Target, the sigma factor-binding protein Crl from Plesiomonas shigelloides: MLVLGQPRSKLIRKLTALGPYLRESQCLEQQFFFDCLAVCANPRLPTEKREFWGWWLELQADADRQALTYQYRFGFYDKNGDWLEKPLPDKTIADEVHNTLRVFYPRLRQLLHSLEIELQPAPGVCGIDLNTAA

Starting binder, a nanobody (VHH): QVQLVESGGGLVQAGGSLRLSCAASGFTISSAFLAWYRQAPGKEREWVAAIYTRSDTIKYADSVKGRFTISRDNAKNTVYLQMNSLKPEDTAVYYCYVSTLLEYWGQGTQVTVSA

This is the structural model for those sequences.
Amino acid sequence: MLVLGQPRSKLIRKLTALGPYLRESQCLEQQFFFDCLAVCANPRLPTEKREFWGWWLELQADADRQALTYQYRFGFYDKNGDWLEKPLPDKTIADEVHNTLRVFYPRLRQLLHSLEIELQPAPGVCGIDLNTAA
Amino acid sequence: QVQLVESGGGLVQAGGSLRLSCAASGFTISSAFLAWYRQAPGKEREWVAAIYTRSDTIKYADSVKGRFTISRDNAKNTVYLQMNSLKPEDTAVYYCYVSTLLEYWGQGTQVTVSA
């Protein structure tokens, strides 16, 4: 199966190599899903009870634009692994969480450009400026 | 504990319909990745339908498009697969799959479509 002219398996391998964020079991056909557990809310808790501030990012192929379009949200992963779309609680946590995405985004974009794939926001995406250097 | 309980499988004649249900407990499905897979004898397990709940995107395998409908009821914490115009080729064990940060599988329910 090709995704924007690339073998899907090659693209999955390269996306996996960007970091621990790709959720391969949630990547169906021409859609790719990432999440990041960026900041532990209370590191004094036992590992199995820890909760995290972070984000998810989803890519969808758009053949007309030779692009993957992205959508993302910031929020909270509770101890059960459930996502809750909550405002980041303070500036320190927000800066740390935003920074993980700002570090990831240029690497994603550079990888995709090396495969002649553009990376563009999905319609209506509203968030932080991802073009600012970390 | 986390549990997925499937129901609604069975034997049906070609052209018939079945509705599969998958009730989740121990976590909520409202922000999870939700899917149905199936496995025919001697075949690898294959994806059938999915919901990306965070983006409200629904996907279907080409072999079931127009015949199957995946849906959910957040109040009942349940995922459904409505299967219409069933064919003998749809005969398989159907598995509910739910992914948060962890992956959960149901035990599977047999669907048999007779010619």

The site on Crl includes helix residues S25 and Q26, a strand surface bearing Q31, F33, W56, E58, Y77, G81, D82 and W83, and loop residues such as L28 and N80. All structures and binding effects here are predictions from modelled interfaces, not measurements. Residues are numbered sequentially along each chain, not by an antibody scheme. Each variant is made from the best design so far, called the reference, and compared with it.

## Variant 1: position 99

Q: Binder S99, in CDR3, hydrogen-bonds to target Q26. What follows from S to Y at position 99?

A: The variant ranks far lower, and S99 stays. The model cannot place the nanobody on Crl with confidence, so there are no new contacts to read. A tyrosine ring may simply be too large for the space beside target Q26.

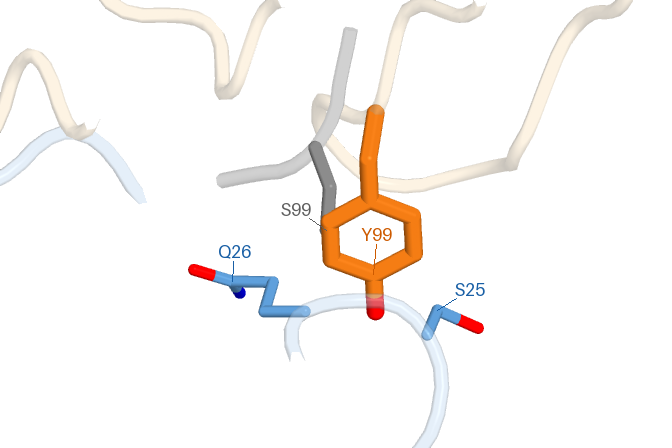
S to Y at position 99, with the old side chain in gray, the new one in orange, and target S25 and Q26 in blue. In every panel, a dashed line is a polar contact in that particular model; the discussion ignores those that don't recur across predictions.

## Variant 2: position 27

Q: In CDR1, binder F27 only grazes target D82. How does F to L at position 27 fare?

A: It ranks about level with the reference and is not carried forward. L27 has no lasting contact with Crl, and the ring it replaces probably adds little to the interface.

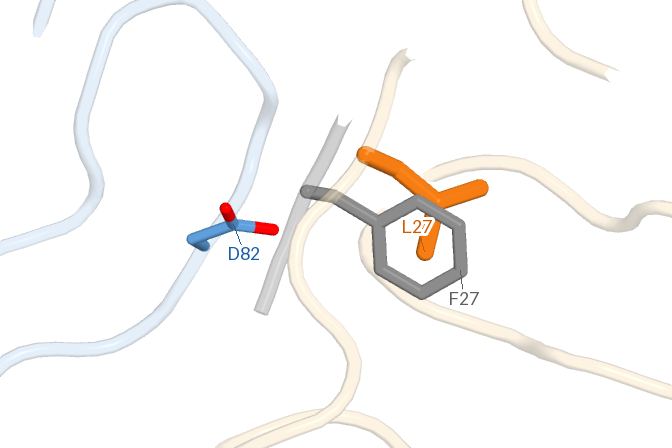
F to L at position 27, shown with target D82.

## Variant 3: position 100

Q: Binder T100, in CDR3, brushes target Q26, N80, G81 and D82. What does T to R at position 100 do?

A: By the model, this variant is far less likely to bind, so T100 remains. No reliable bound arrangement emerges. Although target D82 offers an opposite charge, arginine may be too long to fit here.

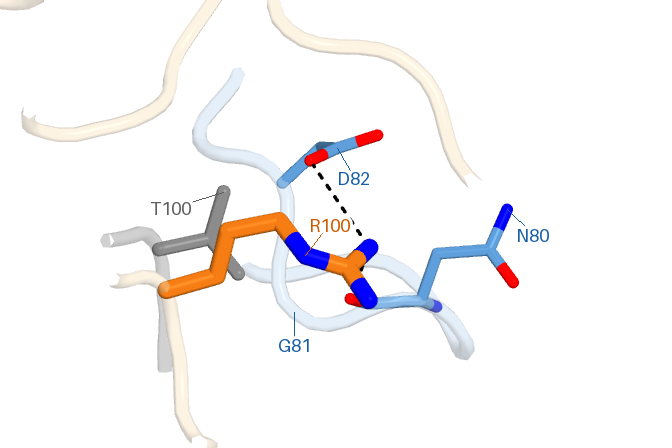
T to R at position 100, with target N80, G81 and D82.

## Variant 4: position 26

Q: Binder G26, in CDR1, makes faint contact with target N80. Where does G to R at position 26 rank?

A: The ranking is essentially unchanged, and the reference keeps G26. R26 finds no regular partner on Crl, which suggests that it points into solvent at the rim of the site.

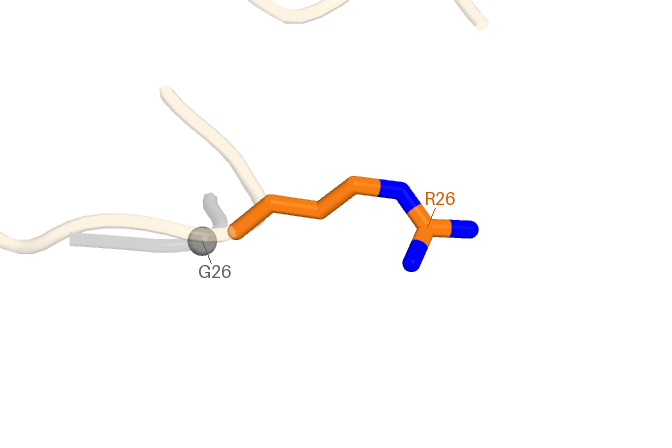
G to R at position 26, with no target residue near enough to draw.

## Variant 5: position 99

Q: Binder S99 still forms its CDR3 hydrogen bond to target Q26. What is the effect of S to A at position 99?

A: The variant ranks higher and becomes the reference. A99 rests against target Q26. Binder A50 and K59 now pack against target L28, while binder Y52 gains contact with target E58 and loses its hydrogen bond to the L28 backbone. Given the tyrosine result, small size seems to matter more than a hydroxyl, perhaps because it lets the surrounding surfaces settle together.

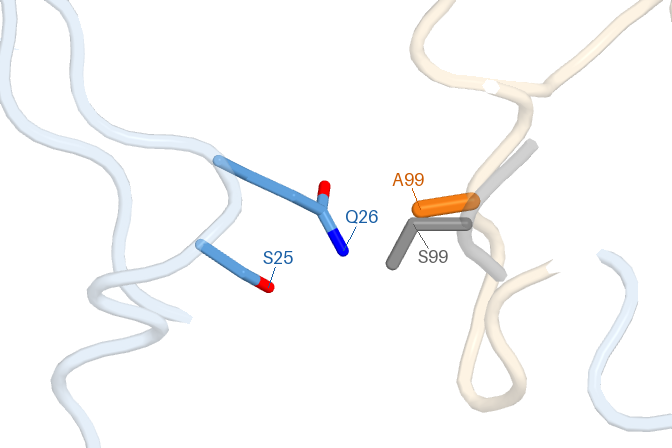
S to A at position 99, beside target S25 and Q26.

## Variant 6: position 31

Q: Binder S31, in CDR1, lies against target W83 and hydrogen-bonds to its backbone. How does S to Y at position 31 compare?

A: It underperforms in silico and is dropped. Y31 still touches target W83 but lacks the hydrogen bond. Binder T28 and Y52 gain hydrogen bonds, yet CDR2 loses packing contacts with target F33, W56 and W83. A short serine probably reaches the target backbone without displacing the neighboring loop.

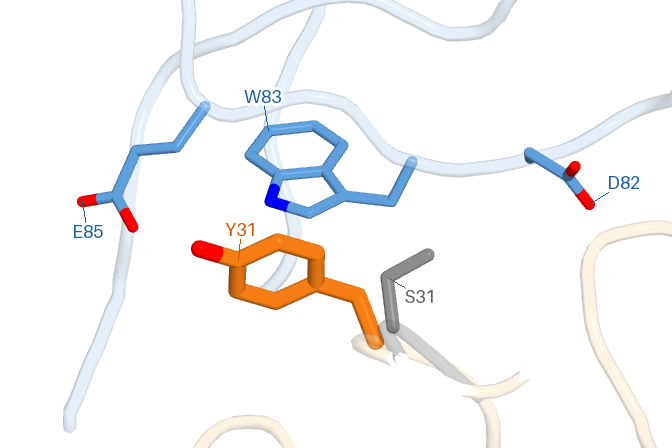
S to Y at position 31, with target D82, W83 and E85.

## Variant 7: position 100

Q: In the current reference, the backbone of binder T100 hydrogen-bonds to target Q26. What comes of T to N at position 100?

A: This variant outperforms the reference in silico and replaces it. N100 keeps the backbone bond and adds packing against target D82, while binder R54 gains packing and a hydrogen bond with target Y77. A compact amide plausibly suits this polar patch, reaching a little farther than threonine without the bulk of arginine.

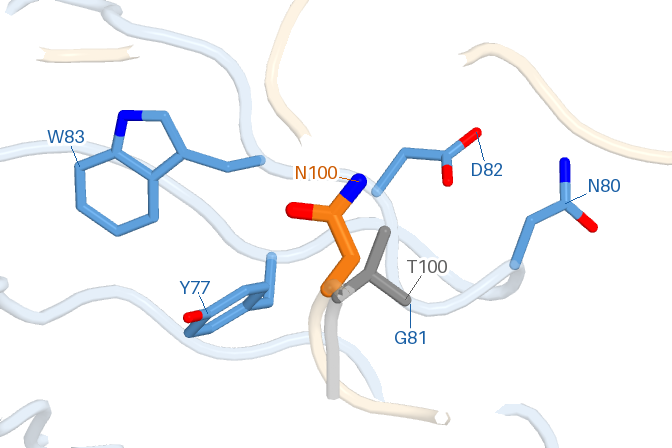
T to N at position 100, with target Y77 and N80 through W83.

## Variant 8: position 100

Q: Binder N100 touches target D82 and bonds through its backbone to target Q26. What happens with N to G at position 100?

A: The design ranks far lower, so N100 is retained. G100 preserves the backbone bond but loses the packing on target D82. Binder R54 no longer packs against target Y77, and binder E103 loses its hydrogen bond to target S25. Besides removing a side chain, glycine may make CDR3 too flexible.

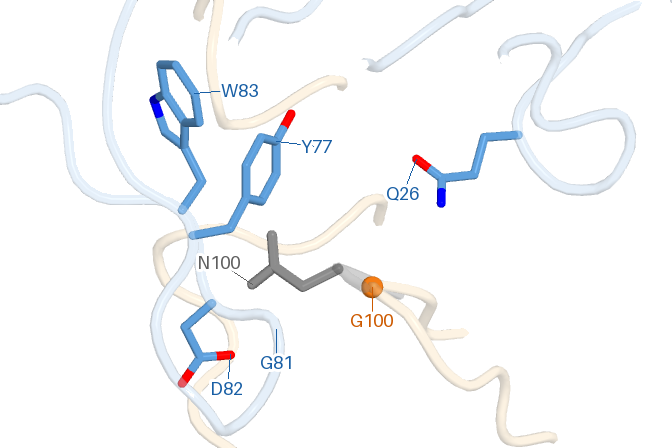
N to G at position 100, with target Q26, Y77, G81, D82 and W83.

## Variant 9: position 54

Q: Binder R54, in CDR2, lies against target W56, Y77 and W83 and hydrogen-bonds to Y77. How does R to N at position 54 turn out?

A: Binding is far less likely, by the model, and R54 stays. The variant has no confidently predicted position on Crl. Asparagine is probably too short to cover the aromatic rings that arginine lies along.

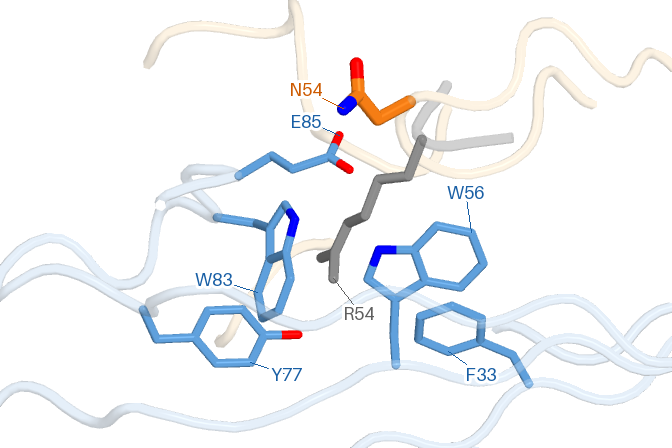
R to N at position 54, laid onto the reference's pose, with target F33, W56, Y77, W83 and E85.

## Variant 10: positions 52 and 56

Q: In CDR2, binder Y52 hydrogen-bonds to the backbone of target Q26 and packs against target Q26, L28, Q31, F33 and E58. Binder D56 has no stable contact with Crl. What results from Y to R at position 52 together with D to G at position 56?

A: The pair ranks higher, and both edits enter the reference. R52 keeps the bond to the target Q26 backbone and the packing on target F33, adding a hydrogen bond to target Q31 and a salt bridge with target E58. G56 has no lasting contact either. Binder T28 now touches target D82, binder R54 touches target F33, and binder T57 bonds to target Q31, while binder K59 loses contacts with target Q31 and Q60.

The salt bridge is an appealing explanation, but glycine could also ease the CDR2 turn, and both edits make the loop more positive. Neither is tested alone, so neither can take the credit.

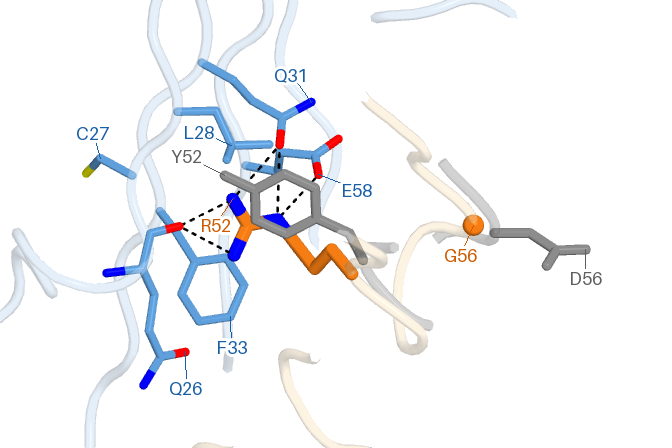
Y to R at position 52 and D to G at position 56, with target Q26, L28, Q31, F33 and E58.

## Variant 11: position 54

Q: Binder R54 now packs against target F33, W56 and W83 and hydrogen-bonds to target Y77. What does R to K at position 54 change?

A: The two designs perform about equally in silico, and the reference keeps R54. K54 covers the same three rings without the hydrogen bond. A long, flexible, positive side chain, well suited to aromatic faces, thus appears more important than that bond.

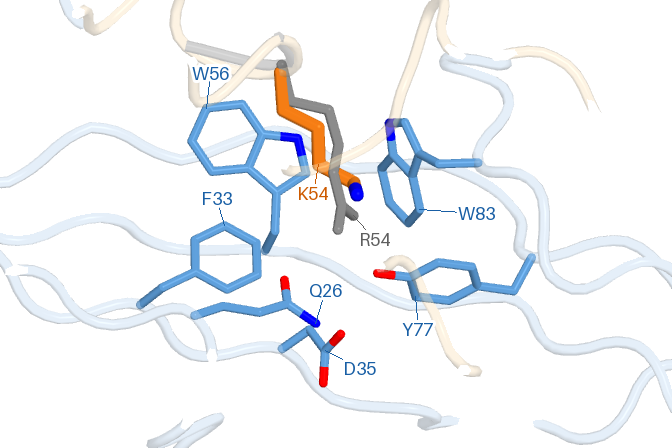
R to K at position 54, with target F33, W56, Y77 and W83.

## Variant 12: positions 33 and 54

Q: Binder F33, in CDR1, rests on target Q26 and L28, while binder R54 meets target F33, W56, Y77 and W83. How does F to Y at position 33 fare alongside R to K at position 54?

A: The variant ranks lower, and neither edit is kept. Both new residues retain the old packing, but K54 again lacks the bond to target Y77, and binder A50 loses contact with target L28. Since lysine alone is neutral, the added hydroxyl is the likelier cause, perhaps by crowding that leucine. A joint effect remains possible.

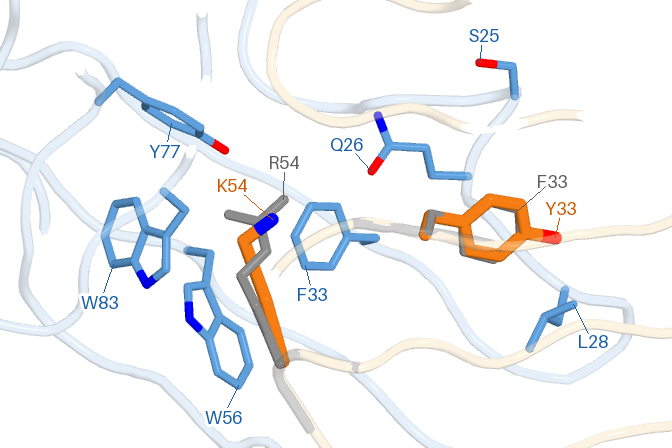
F to Y at position 33 and R to K at position 54, with target Q26, L28, F33, W56, Y77 and W83.

## Variant 13: position 54

Q: With binder R54 lying across target F33, W56 and W83 and bonded to target Y77, where does R to W at position 54 rank?

A: It ranks far below the reference and is set aside. W54 touches the same three rings without the Y77 bond, but binder S31 loses its hold on target W83, and binder T28 leaves target D82. Binder Y37 and Y97 gain contacts with target S25, while binder D62 comes close to the like-charged target E29. The rigid, uncharged indole may shift the whole nanobody.

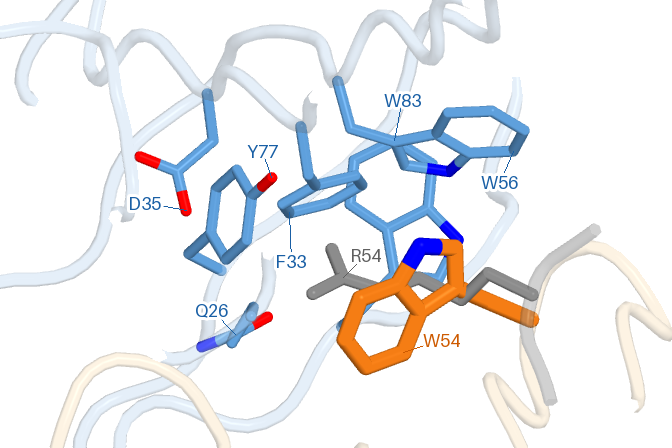
R to W at position 54, with target F33, W56, Y77 and W83.

## Variant 14: position 100

Q: In this reference, binder N100 packs against target G81 and D82 and hydrogen-bonds to D82 and the target N80 backbone, besides its own backbone bond to target Q26. What follows from N to L at position 100?

A: The variant underperforms by a wide margin in silico, leaving N100 in place. L100 retains only the bond to target Q26, and binder L101 loses its packing on target Y77 and its backbone bond to target G81. A new hydrogen bond from binder T28 to target D82 and a salt bridge from binder R54 to target D35 do not make up the difference. Leucine is close to asparagine in size, so the polar amide is probably what counts.

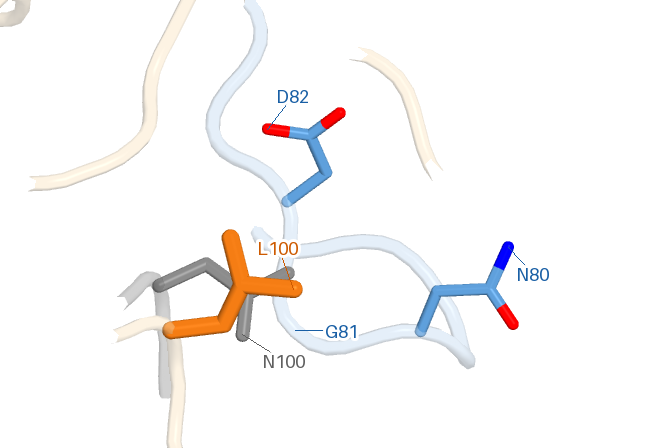
N to L at position 100, beside target N80, G81 and D82.

## Variant 15: position 33

Q: The ring of binder F33 sits against target Q26 and L28. What is the result of F to W at position 33?

A: The model makes this variant far less likely to bind, and phenylalanine stays. W33 touches the same two residues, but binder A50 parts from target L28, and binder T28 from target D82. As with tyrosine, a larger side chain may hold the surfaces apart.

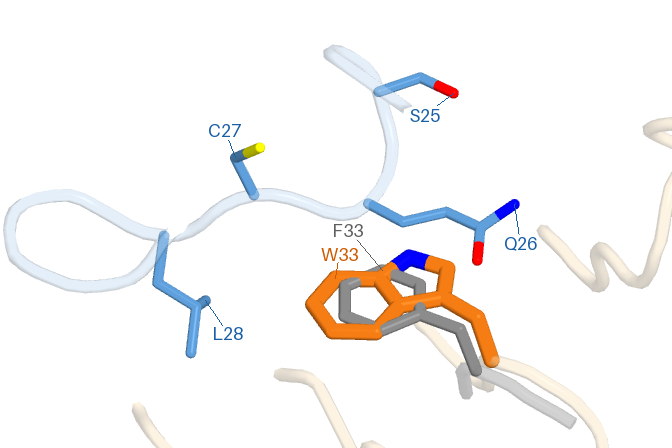
F to W at position 33, with target S25, Q26, C27 and L28.

## Variant 16: position 103

Q: Binder E103, in CDR3, hydrogen-bonds to target S25. How does E to L at position 103 perform?

A: It ranks far lower, so E103 is kept. L103 only skims target S25, binder T57 loses its contacts with target Q31, and binder T28 leaves target D82. Binder Y97 gains a bond to the target S25 backbone, and binder R54 a salt bridge with target D35. The likely cost is that leucine's side chain cannot accept a hydrogen bond from serine.

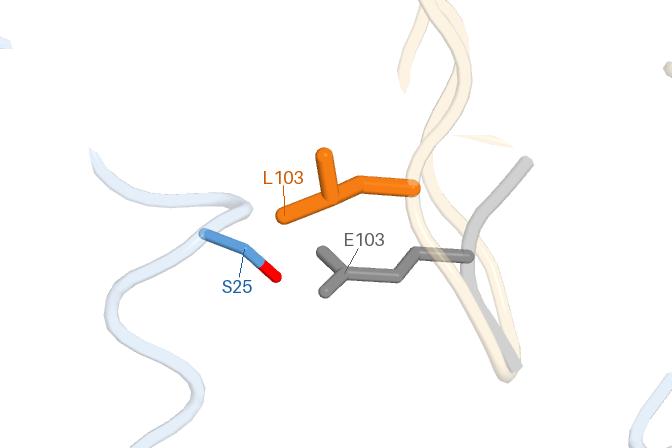
E to L at position 103, beside target S25.

## The final design

The best design overall is: QVQLVESGGGLVQAGGSLRLSCAASGFTISSAFLAWYRQAPGKEREWVAAIRTRSGTIKYADSVKGRFTISRDNAKNTVYLQMNSLKPEDTAVYYCYVANLLEYWGQGTQVTVSA

It carries S to A at position 99, T to N at position 100, Y to R at position 52 and D to G at position 56. It ranks far higher than the starting nanobody, and its interface is predicted with confidence.

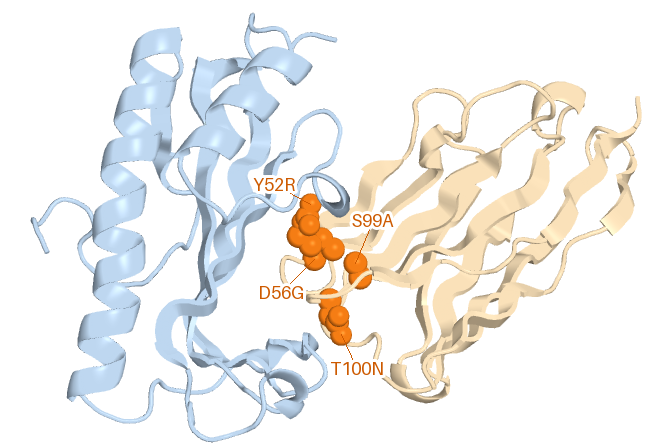
The final complex, with Crl in pale blue, the nanobody in pale orange, and side chains that differ from the start as orange spheres.

## What Crl wants from a binder

In CDR3, the predictions favor a small alanine at position 99 against target Q26, a compact amide at 100 facing target N80 through D82, and a hydrogen-bond acceptor such as glutamate at 103 for target S25. Binder L101 packs against target L37, Y77 and G81, although no variant tests it.

In CDR2, they favor a long, positive side chain at position 54, either arginine or lysine, across target F33, W56 and W83. Arginine at 52, which pairs with target E58, is favored in combination with glycine at 56. In CDR1, they favor serine at 31 for the target W83 backbone and phenylalanine at 33 against target Q26 and L28. Binder positions 26 and 27 tolerate the edits tried.

The predictions argue against added bulk at binder positions 31, 33 and 99, a short amide or a large ring at 54, arginine or glycine at 100, and leucine in place of the polar side chains at 100 and 103.